Scientist: What surface does this antibody Fv cover on its target, a carboxypeptidase from Apocrita?

Colleague: It covers a largely hydrophobic patch of strands and loops, along with a neighbouring helix that carries both greasy and charged side chains. The structures and binding outcomes are all computational estimates, with no measurements behind them.

Scientist: Here are the sequences, numbered sequentially along each chain rather than by an antibody scheme.

Target: MTTICQILCPVARLCGISWPYVPVNRRRYAQGRDGIGPGDQEWGYTSVRPGAHMFWWLYYTTANVSSSYHEKPLIIWLQGGPSASSTGFGNFMELGPLDENLRPRNYTWVKYYNMLFIDNPVGTGFSYVDSSDLLAKSMNEIGADLLVCIKNFYEKFPEFSATPAYIVGESYGGKYTAEFAKVWYEARTEK

Starting design: VH: QVQLVQSGAEVKKPGSSVKVSCKASGGTLSNYAISWVRQAPGQGLEWMGGIIPILGMANYAQKFQGRVTITADESTSTAYMELSSLRSEDTAVYYCARERPLPGGIIILGVGGLDIWGQGTTVTVSS VL: QSALTQPASVSASPGQSITISCTGTSSDIGYYNFVSWYQQHPGKAPKLLIFDVSNRPSGVSHRFSGSKSGNTASLTISGLQAEDEADYYCASFTGDEHVVFGTGTKVTVL

Predicted structure:
Amino acid sequence: MTTICQILCPVARLCGISWPYVPVNRRRYAQGRDGIGPGDQEWGYTSVRPGAHMFWWLYYTTANVSSSYHEKPLIIWLQGGPSASSTGFGNFMELGPLDENLRPRNYTWVKYYNMLFIDNPVGTGFSYVDSSDLLAKSMNEIGADLLVCIKNFYEKFPEFSATPAYIVGESYGGKYTAEFAKVWYEARTEK
Amino acid sequence: QVQLVQSGAEVKKPGSSVKVSCKASGGTLSNYAISWVRQAPGQGLEWMGGIIPILGMANYAQKFQGRVTITADESTSTAYMELSSLRSEDTAVYYCARERPLPGGIIILGVGGLDIWGQGTTVTVSS
Amino acid sequence: QSALTQPASVSASPGQSITISCTGTSSDIGYYNFVSWYQQHPGKAPKLLIFDVSNRPSGVSHRFSGSKSGNTASLTISGLQAEDEADYYCASFTGDEHVVFGTGTKVTVL
């Protein structure tokens, strides 16, 4: 059985390397289109601040569509708690297409929605910082990092701009969602 | 023109439960959040909780946690609020209301103003 | 969670302006920009007047305006008319997907 590190590492070739020894600049630029499990997916890192790298993992819906995936809602999932990353907990233990043993899950939101899991704050899950002094130190910094990540996502996937989006937090993720709402509102007039 | 149409008035005994429905007419609950708000006679408005109907995800005010259940059926564009272990203090008019999305069409429960209200459902709890 | 504080009543003559205060905390009104105001005539459902502190939905008279400063939001009704006699409630997002209403203000047109 694959270790939790190997399950949570979308670049399987890098998962066999101890995290302390993986060059930080390679993780900063890593991106892939193929991942573990059924359906189309995208994943990558966004540099949300110099030396701060936020990991995101997109599953396109497996629902029947008439012309494109963008017909179905986009759910942006924010997990709370230091040991419950969005990609680890929300994806592999709850809502994603594969369970933590890499077996297909009977109940998955991907059957209905496009799912974007974001490892927030930096330093959780696959998200990382070049040094510990770059960890977010306030809710405002967390909200600002999320704003950069989500704006970058829409720049990369502009087809989602017309798609209804829901930002949902589980547990402490509700606090992250509230902070994002504040920062998004403050930035909206300059779109 | 969207309207929220609620179920009719109810008279209940203490200790029982009530389930109020809220159906969108002339539209859908898709792309919105729904809140439930009550008003006891002569009193102010009190938020009970809300739901994102397409996701079935609900959140509740602490005062009602454990007694209220908010659900939705997206296929019928209907939200429901069930309040259990009724007391005389639960005598009130119960409203459902639709929440506006954030700018850019993003839905986050609780942030939007409540732009469309149901007509209200009177629940009377009497011994 | 405590209700947001509003004056119990405010009265003025037709044509005057009134301001209704809504006081919360640094964790709600003082932090978020998600304050709404509602008008309720007797026996009727509330009606949204203001959302996001100062925005009017279409169809709401420009006589209604909203603002906030610190932990206090304000609704101003200019050019007071007889039909403005009603109860007025503020509401604020409090974080964690929760909302709280104010205590309500009865406006009387003299």

Where do the loops sit?

Colleague: Heavy-chain CDR-H2 covers the target's Ile75, Trp77, Trp109, Tyr113 and Tyr166. CDR-H3 pairs with the strand from Ala165 to Ile167 and reaches Trp184 on the helix. The light chain lies along that helix, from Lys175 to Tyr185. This is our working design until something outranks it.

Scientist: What happens in the first step, heavy-chain L102T?

Colleague: The modelled interface deteriorates. Leu102 in CDR-H3 rests against the target's Ala181 and Trp184, whereas threonine only grazes Trp184. Other contacts go too, including the backbone hydrogen bond from heavy-chain Ile107 to target Ile167. A shorter, more polar side chain probably supports the loop less well.

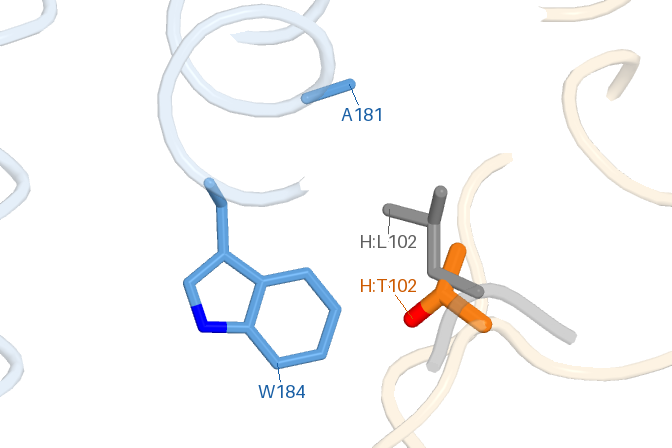
Heavy-chain L102T beside target Ala181 and Trp184, with the old side chain gray, the new one orange and target residues blue. These views use one predicted model apiece and draw its polar contacts as dashes; the discussion ignores those that don't recur across predictions.

Scientist: And light-chain Y31N with N33G, in CDR-L1?

Colleague: Predicted affinity falls sharply. Tyr31 lies against the target's Glu179 and Lys182 and hydrogen-bonds to Glu179, while Asn33 touches target Tyr185. The variant cannot be placed reliably. Losing side-chain bulk along the helix may explain that, but either substitution could be responsible.

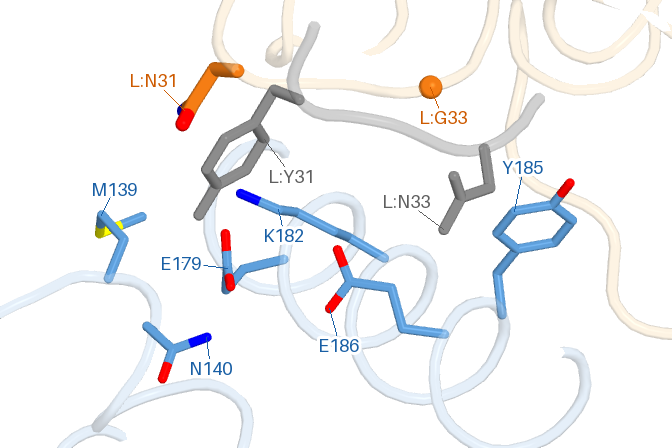
Light-chain Y31N and N33G near target Glu179, Lys182, Tyr185 and Glu186.

Scientist: What about light-chain N33D with G95S?

Colleague: That ranks far worse, with no dependable binding geometry. Aspartate would put a negative charge near the target's Glu186, and serine adds bulk where Gly95 in CDR-L3 skims target Ala178. Repulsion and crowding are both only possibilities.

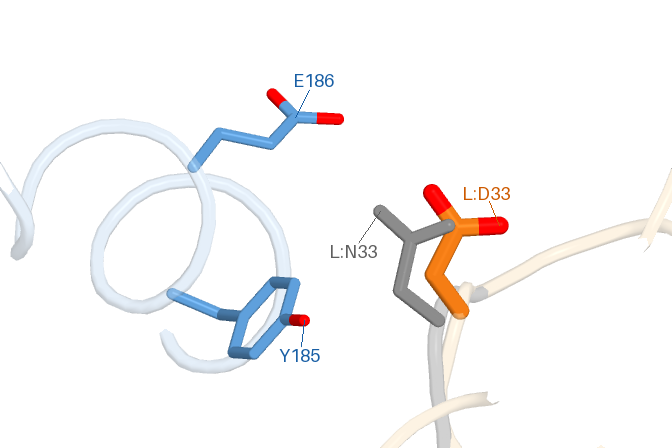
Light-chain N33D laid onto the earlier design's pose, near target Tyr185 and Glu186.

Scientist: Suppose the light chain takes Y32F and F34S.

Colleague: The modelled interaction gets much weaker. Tyr32 contacts the target's Ala178 and Lys182, and Phe34 covers its Ala181, Lys182 and Tyr185. The pair removes a hydroxyl and a ring, but the resulting complex is too uncertain to show which loss matters.

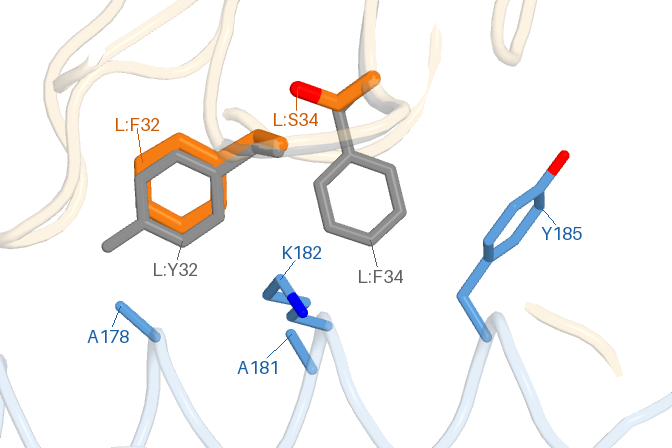
Light-chain Y32F and F34S laid onto the earlier design's pose, with target Ala178, Ala181, Lys182 and Tyr185.

Scientist: How does heavy-chain I107D fare with light-chain E97L?

Colleague: It is expected to reduce affinity. Ile107 forms backbone hydrogen bonds with the target's Ala165 and Ile167 and leans on its Tyr166. Aspartate keeps the Ala165 and Tyr166 contacts but drops the Ile167 bond, and CDR-H2 loses some packing. Light-chain Leu97 does gain contact with target Gly174, Thr177 and Ala178. A charge beside the hydrophobic strand may outweigh that gain, though this pair cannot separate the effects.

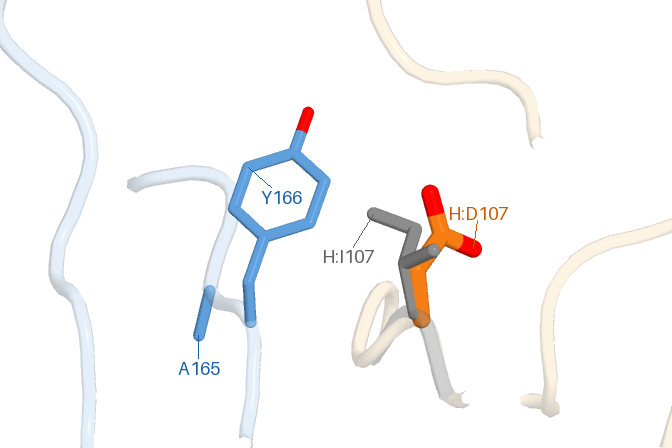
Heavy-chain I107D beside target Ala165 and Tyr166.

Scientist: Next, heavy-chain I106Y with light-chain F34V?

Colleague: The modelled interface deteriorates badly, leaving the placement unresolved. Ile106 fits between the target's Ile167 and Trp184, where tyrosine might be too bulky. Valine also removes a ring from the helix face, so the cause is unclear.

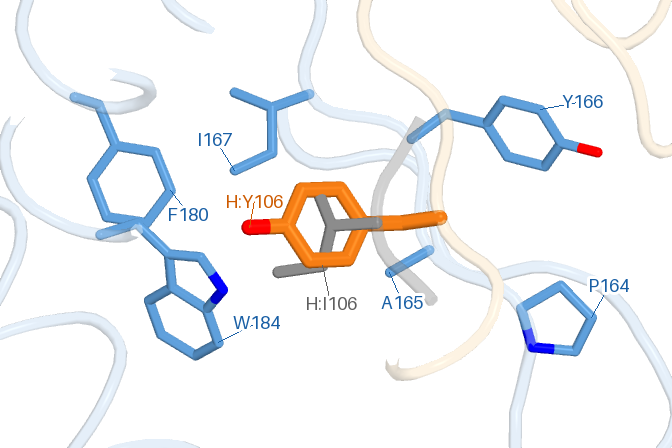
Heavy-chain I106Y laid onto the earlier design's pose, near target Tyr166, Ile167, Phe180 and Trp184.

Scientist: And heavy-chain L55M with light-chain N33V?

Colleague: This ranks far worse. Leu55 nestles among the target's Ile75, Trp109, Tyr113 and Tyr166. Methionine is more flexible and might fill that space less snugly, while valine puts a short branched group beside target Tyr185. With no trustworthy arrangement for the variant, its contacts cannot explain the drop.

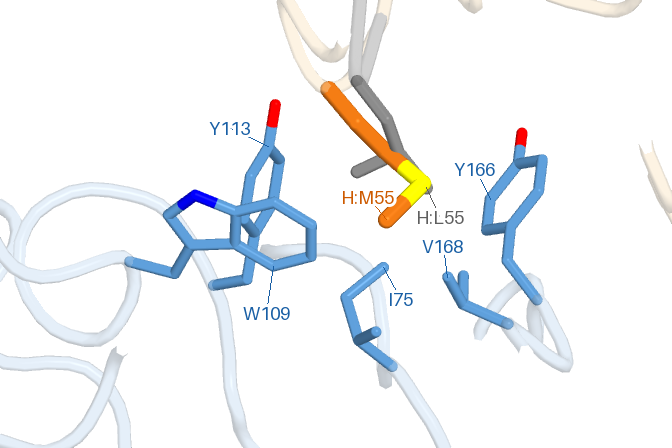
Heavy-chain L55M among target Ile75, Trp109, Tyr113, Tyr166 and Val168.

Scientist: What do heavy-chain L102Q and P103F do together?

Colleague: Predicted affinity falls. Glutamine makes no lasting contact where leucine met the target's Ala181 and Trp184. Phenylalanine lies against target Trp184 and Arg188, but lacks proline's backbone hydrogen bond to Trp184. Along with the threonine result, this suggests that heavy-chain position 102 prefers a hydrophobic side chain.

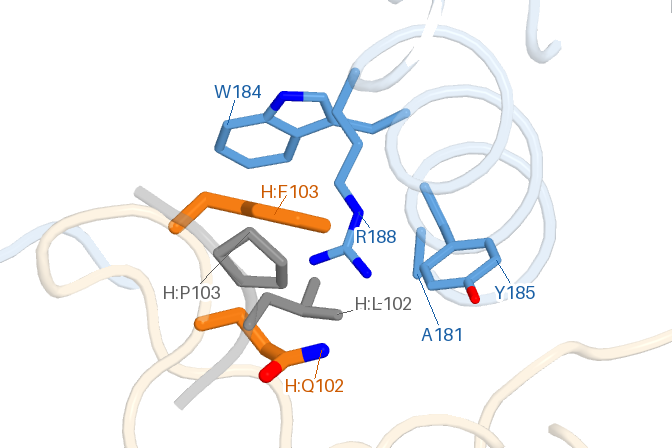
Heavy-chain L102Q and P103F near target Ala181, Trp184, Tyr185 and Arg188.

Scientist: How about heavy-chain I108P with light-chain F34T?

Colleague: The pair is expected to reduce affinity greatly, and no convincing complex emerges. Ile108 bridges the target's strand and helix through Ile167, Thr177 and Ala181. Proline could shorten that reach and distort the backbone, although the light-chain ring is lost at the same time.

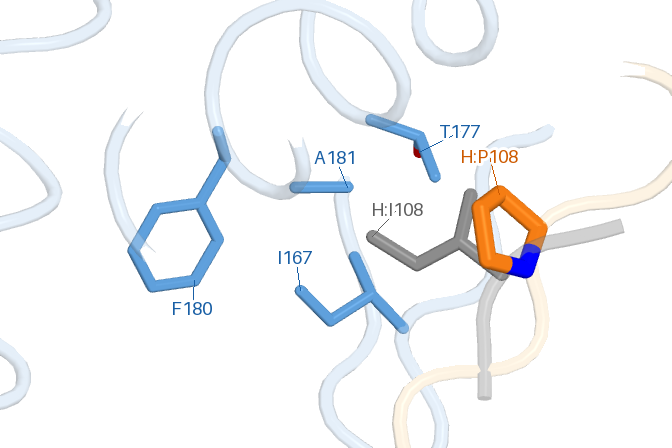
Heavy-chain I108P near target Ile167, Thr177, Phe180 and Ala181.

Scientist: And heavy-chain N31K with I106T?

Colleague: The modelled interaction gets far weaker, with the Fv's position uncertain. Asn31 in CDR-H1 touches the target's Pro164, and lysine brings length and charge there. Threonine would put a hydroxyl between the target's hydrophobic Ile167 and Trp184. Either might hurt.

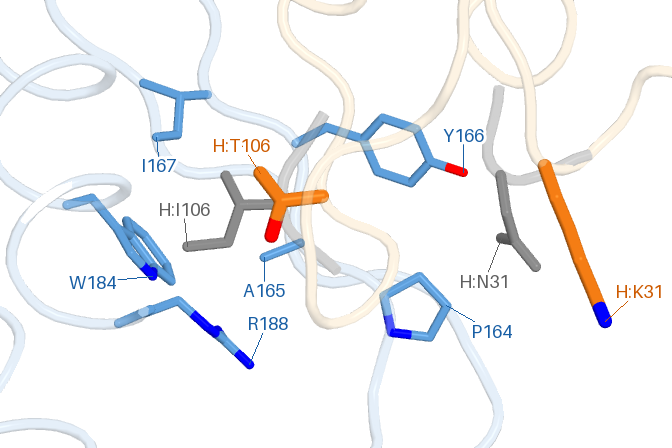
Heavy-chain N31K and I106T near target Pro164, Tyr166, Ile167 and Trp184.

Scientist: What comes of heavy-chain Y32R with light-chain N33Y?

Colleague: The modelled interface improves, and this becomes the working design. The arginine, like the tyrosine it replaces, only brushes target Tyr166. Light-chain Tyr33, however, extends from the target's Tyr185 across Lys182 and Glu186, and hydrogen-bonds to Glu186. That broader coverage is the likelier explanation, though neither substitution is tested alone.

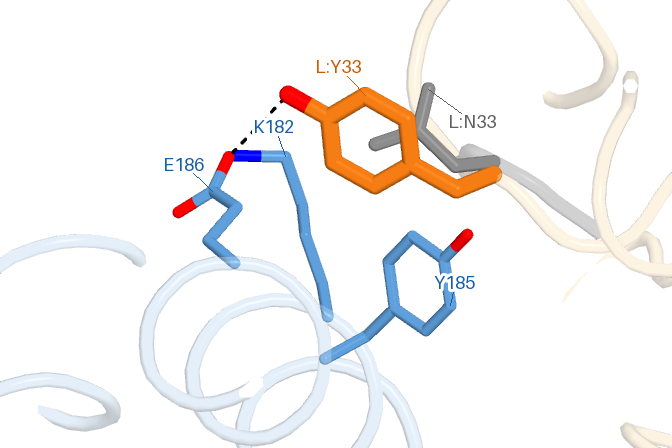
Light-chain N33Y beside target Lys182, Tyr185 and Glu186.

Scientist: From there, heavy-chain R32I with I108A?

Colleague: Predicted affinity drops steeply, and the variant has no reliable placement. Arg32 hardly meets the target, while alanine would remove most of Ile108's bridge between strand and helix. That fits the earlier proline result, but both come with a second substitution.

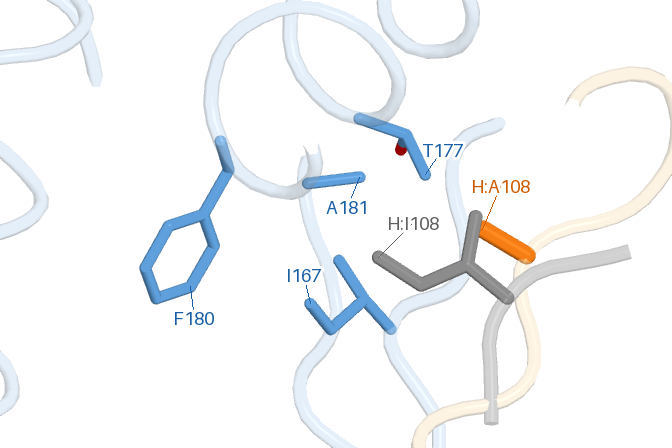
Heavy-chain I108A near target Ile167, Thr177, Phe180 and Ala181.

Scientist: What about light-chain F34N with G95R?

Colleague: It ranks about the same, so the working design stays. Neither new side chain holds a steady contact, and Phe34's helix packing disappears. Heavy-chain Asn31 loses a hydrogen bond to target Tyr166, while heavy-chain Ser30 gains one. Heavy-chain Val111 also reaches target Ala181, and light-chain Glu97 reaches target Gly174, perhaps compensating. Phe34 is thus replaceable in this setting, which cautions against blaming it for the earlier drops.

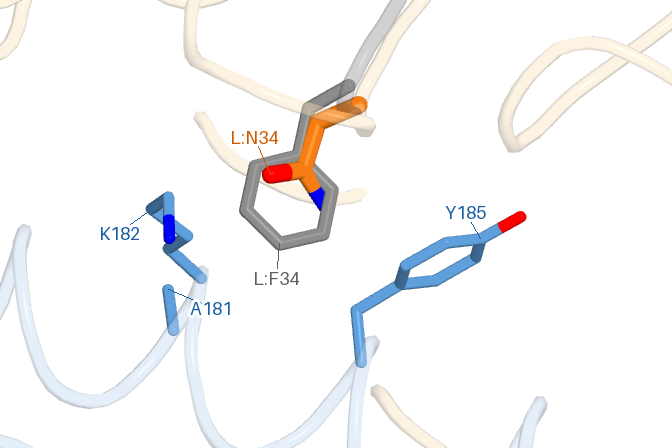
Light-chain F34N near target Ala181, Lys182 and Tyr185.

Scientist: And heavy-chain I52L with light-chain Y33F?

Colleague: The modelled interaction gets stronger, and both are carried forward. Leucine in CDR-H2 keeps isoleucine's contact with target Tyr166. Phenylalanine still covers the target's Lys182, Tyr185 and Glu186, without the hydrogen bond. The ring therefore seems to matter more than the hydroxyl, though the contacts do not explain the gain itself.

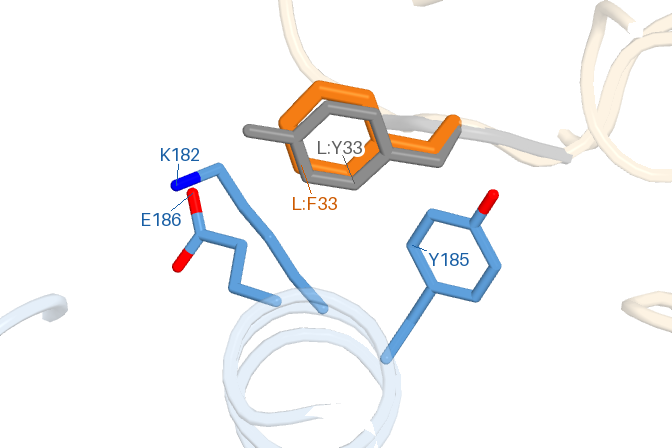
Light-chain Y33F beside target Lys182, Tyr185 and Glu186.

Scientist: What does heavy-chain S30G do?

Colleague: Predicted affinity is essentially unchanged. Ser30 in CDR-H1 has only glancing contact with target Tyr166, and glycine makes a backbone hydrogen bond to it. That brings no clear benefit, so the working design keeps serine.

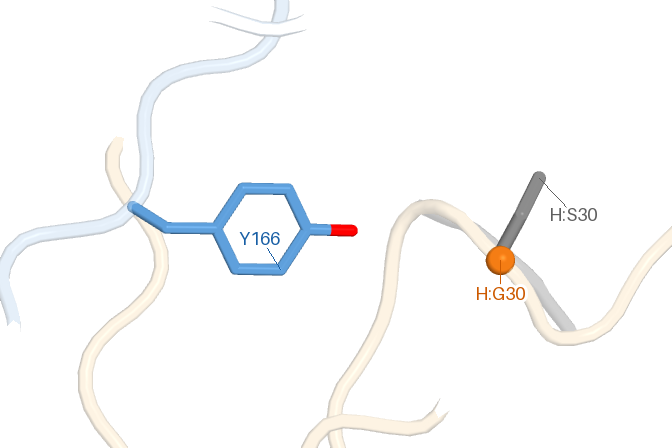
Heavy-chain S30G beside target Tyr166.

Scientist: And heavy-chain G105N?

Colleague: It is expected to enhance affinity, and it joins the working design. Gly105 scarcely reaches the target's Ala165 and Lys191. Asparagine hydrogen-bonds to the backbone of target Ala162, rests on Pro164 and pairs backbone to backbone with Ala165. Heavy-chain Ile107 gains contact with target Pro164 as heavy-chain Asn31 loses it, and heavy-chain Pro103 picks up target Arg188. This single substitution earns the credit, probably by extending CDR-H3's pairing along the strand.

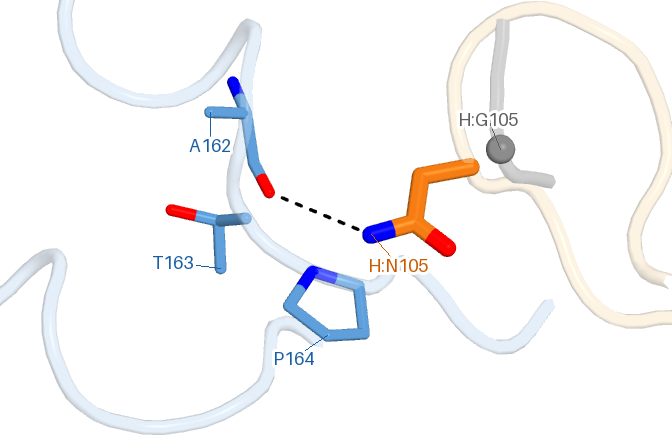
Heavy-chain G105N beside target Ala162, Thr163 and Pro164.

Scientist: Which design comes out best overall?

Colleague: The one with heavy-chain Y32R, I52L and G105N and light-chain N33F. It ranks far better than the start, and its interface is predicted with confidence.

Final design: VH: QVQLVQSGAEVKKPGSSVKVSCKASGGTLSNRAISWVRQAPGQGLEWMGGILPILGMANYAQKFQGRVTITADESTSTAYMELSSLRSEDTAVYYCARERPLPGNIIILGVGGLDIWGQGTTVTVSS VL: QSALTQPASVSASPGQSITISCTGTSSDIGYYFFVSWYQQHPGKAPKLLIFDVSNRPSGVSHRFSGSKSGNTASLTISGLQAEDEADYYCASFTGDEHVVFGTGTKVTVL

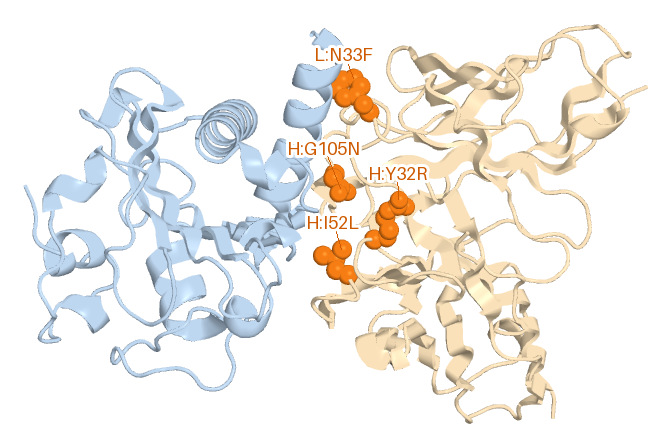
The whole final complex, with the target pale blue, the binder pale orange and side chains that differ from the start as orange spheres.

Scientist: So what does this target want from a binder?

Colleague: The predictions favor a CDR-H3 that pairs with the target's Ala165 and Ile167, with asparagine at heavy-chain 105 reaching the preceding loop. Around it they favor aliphatic side chains: heavy-chain Leu102 and Ile106 against target Trp184, Ile107 on target Tyr166, and Ile108 between strand and helix. Heavy-chain Leu52, Ile54, Leu55 and Met57 supply hydrophobic cover for the adjoining aromatic patch.

On the helix, they favor an aromatic ring at light-chain 33, spanning target Lys182, Tyr185 and Glu186. Light-chain Tyr31 and Asp96 remain as polar partners for target Glu179 and Lys175, respectively, while heavy-chain 30 and light-chain 34 show some tolerance.

The clearest thing to avoid is a polar side chain at heavy-chain 102. Charge at heavy-chain 107, a shorter residue at 108, a bulky or polar one at 106, and small residues at light-chain 33 also look unfavorable, though that evidence comes only from paired substitutions.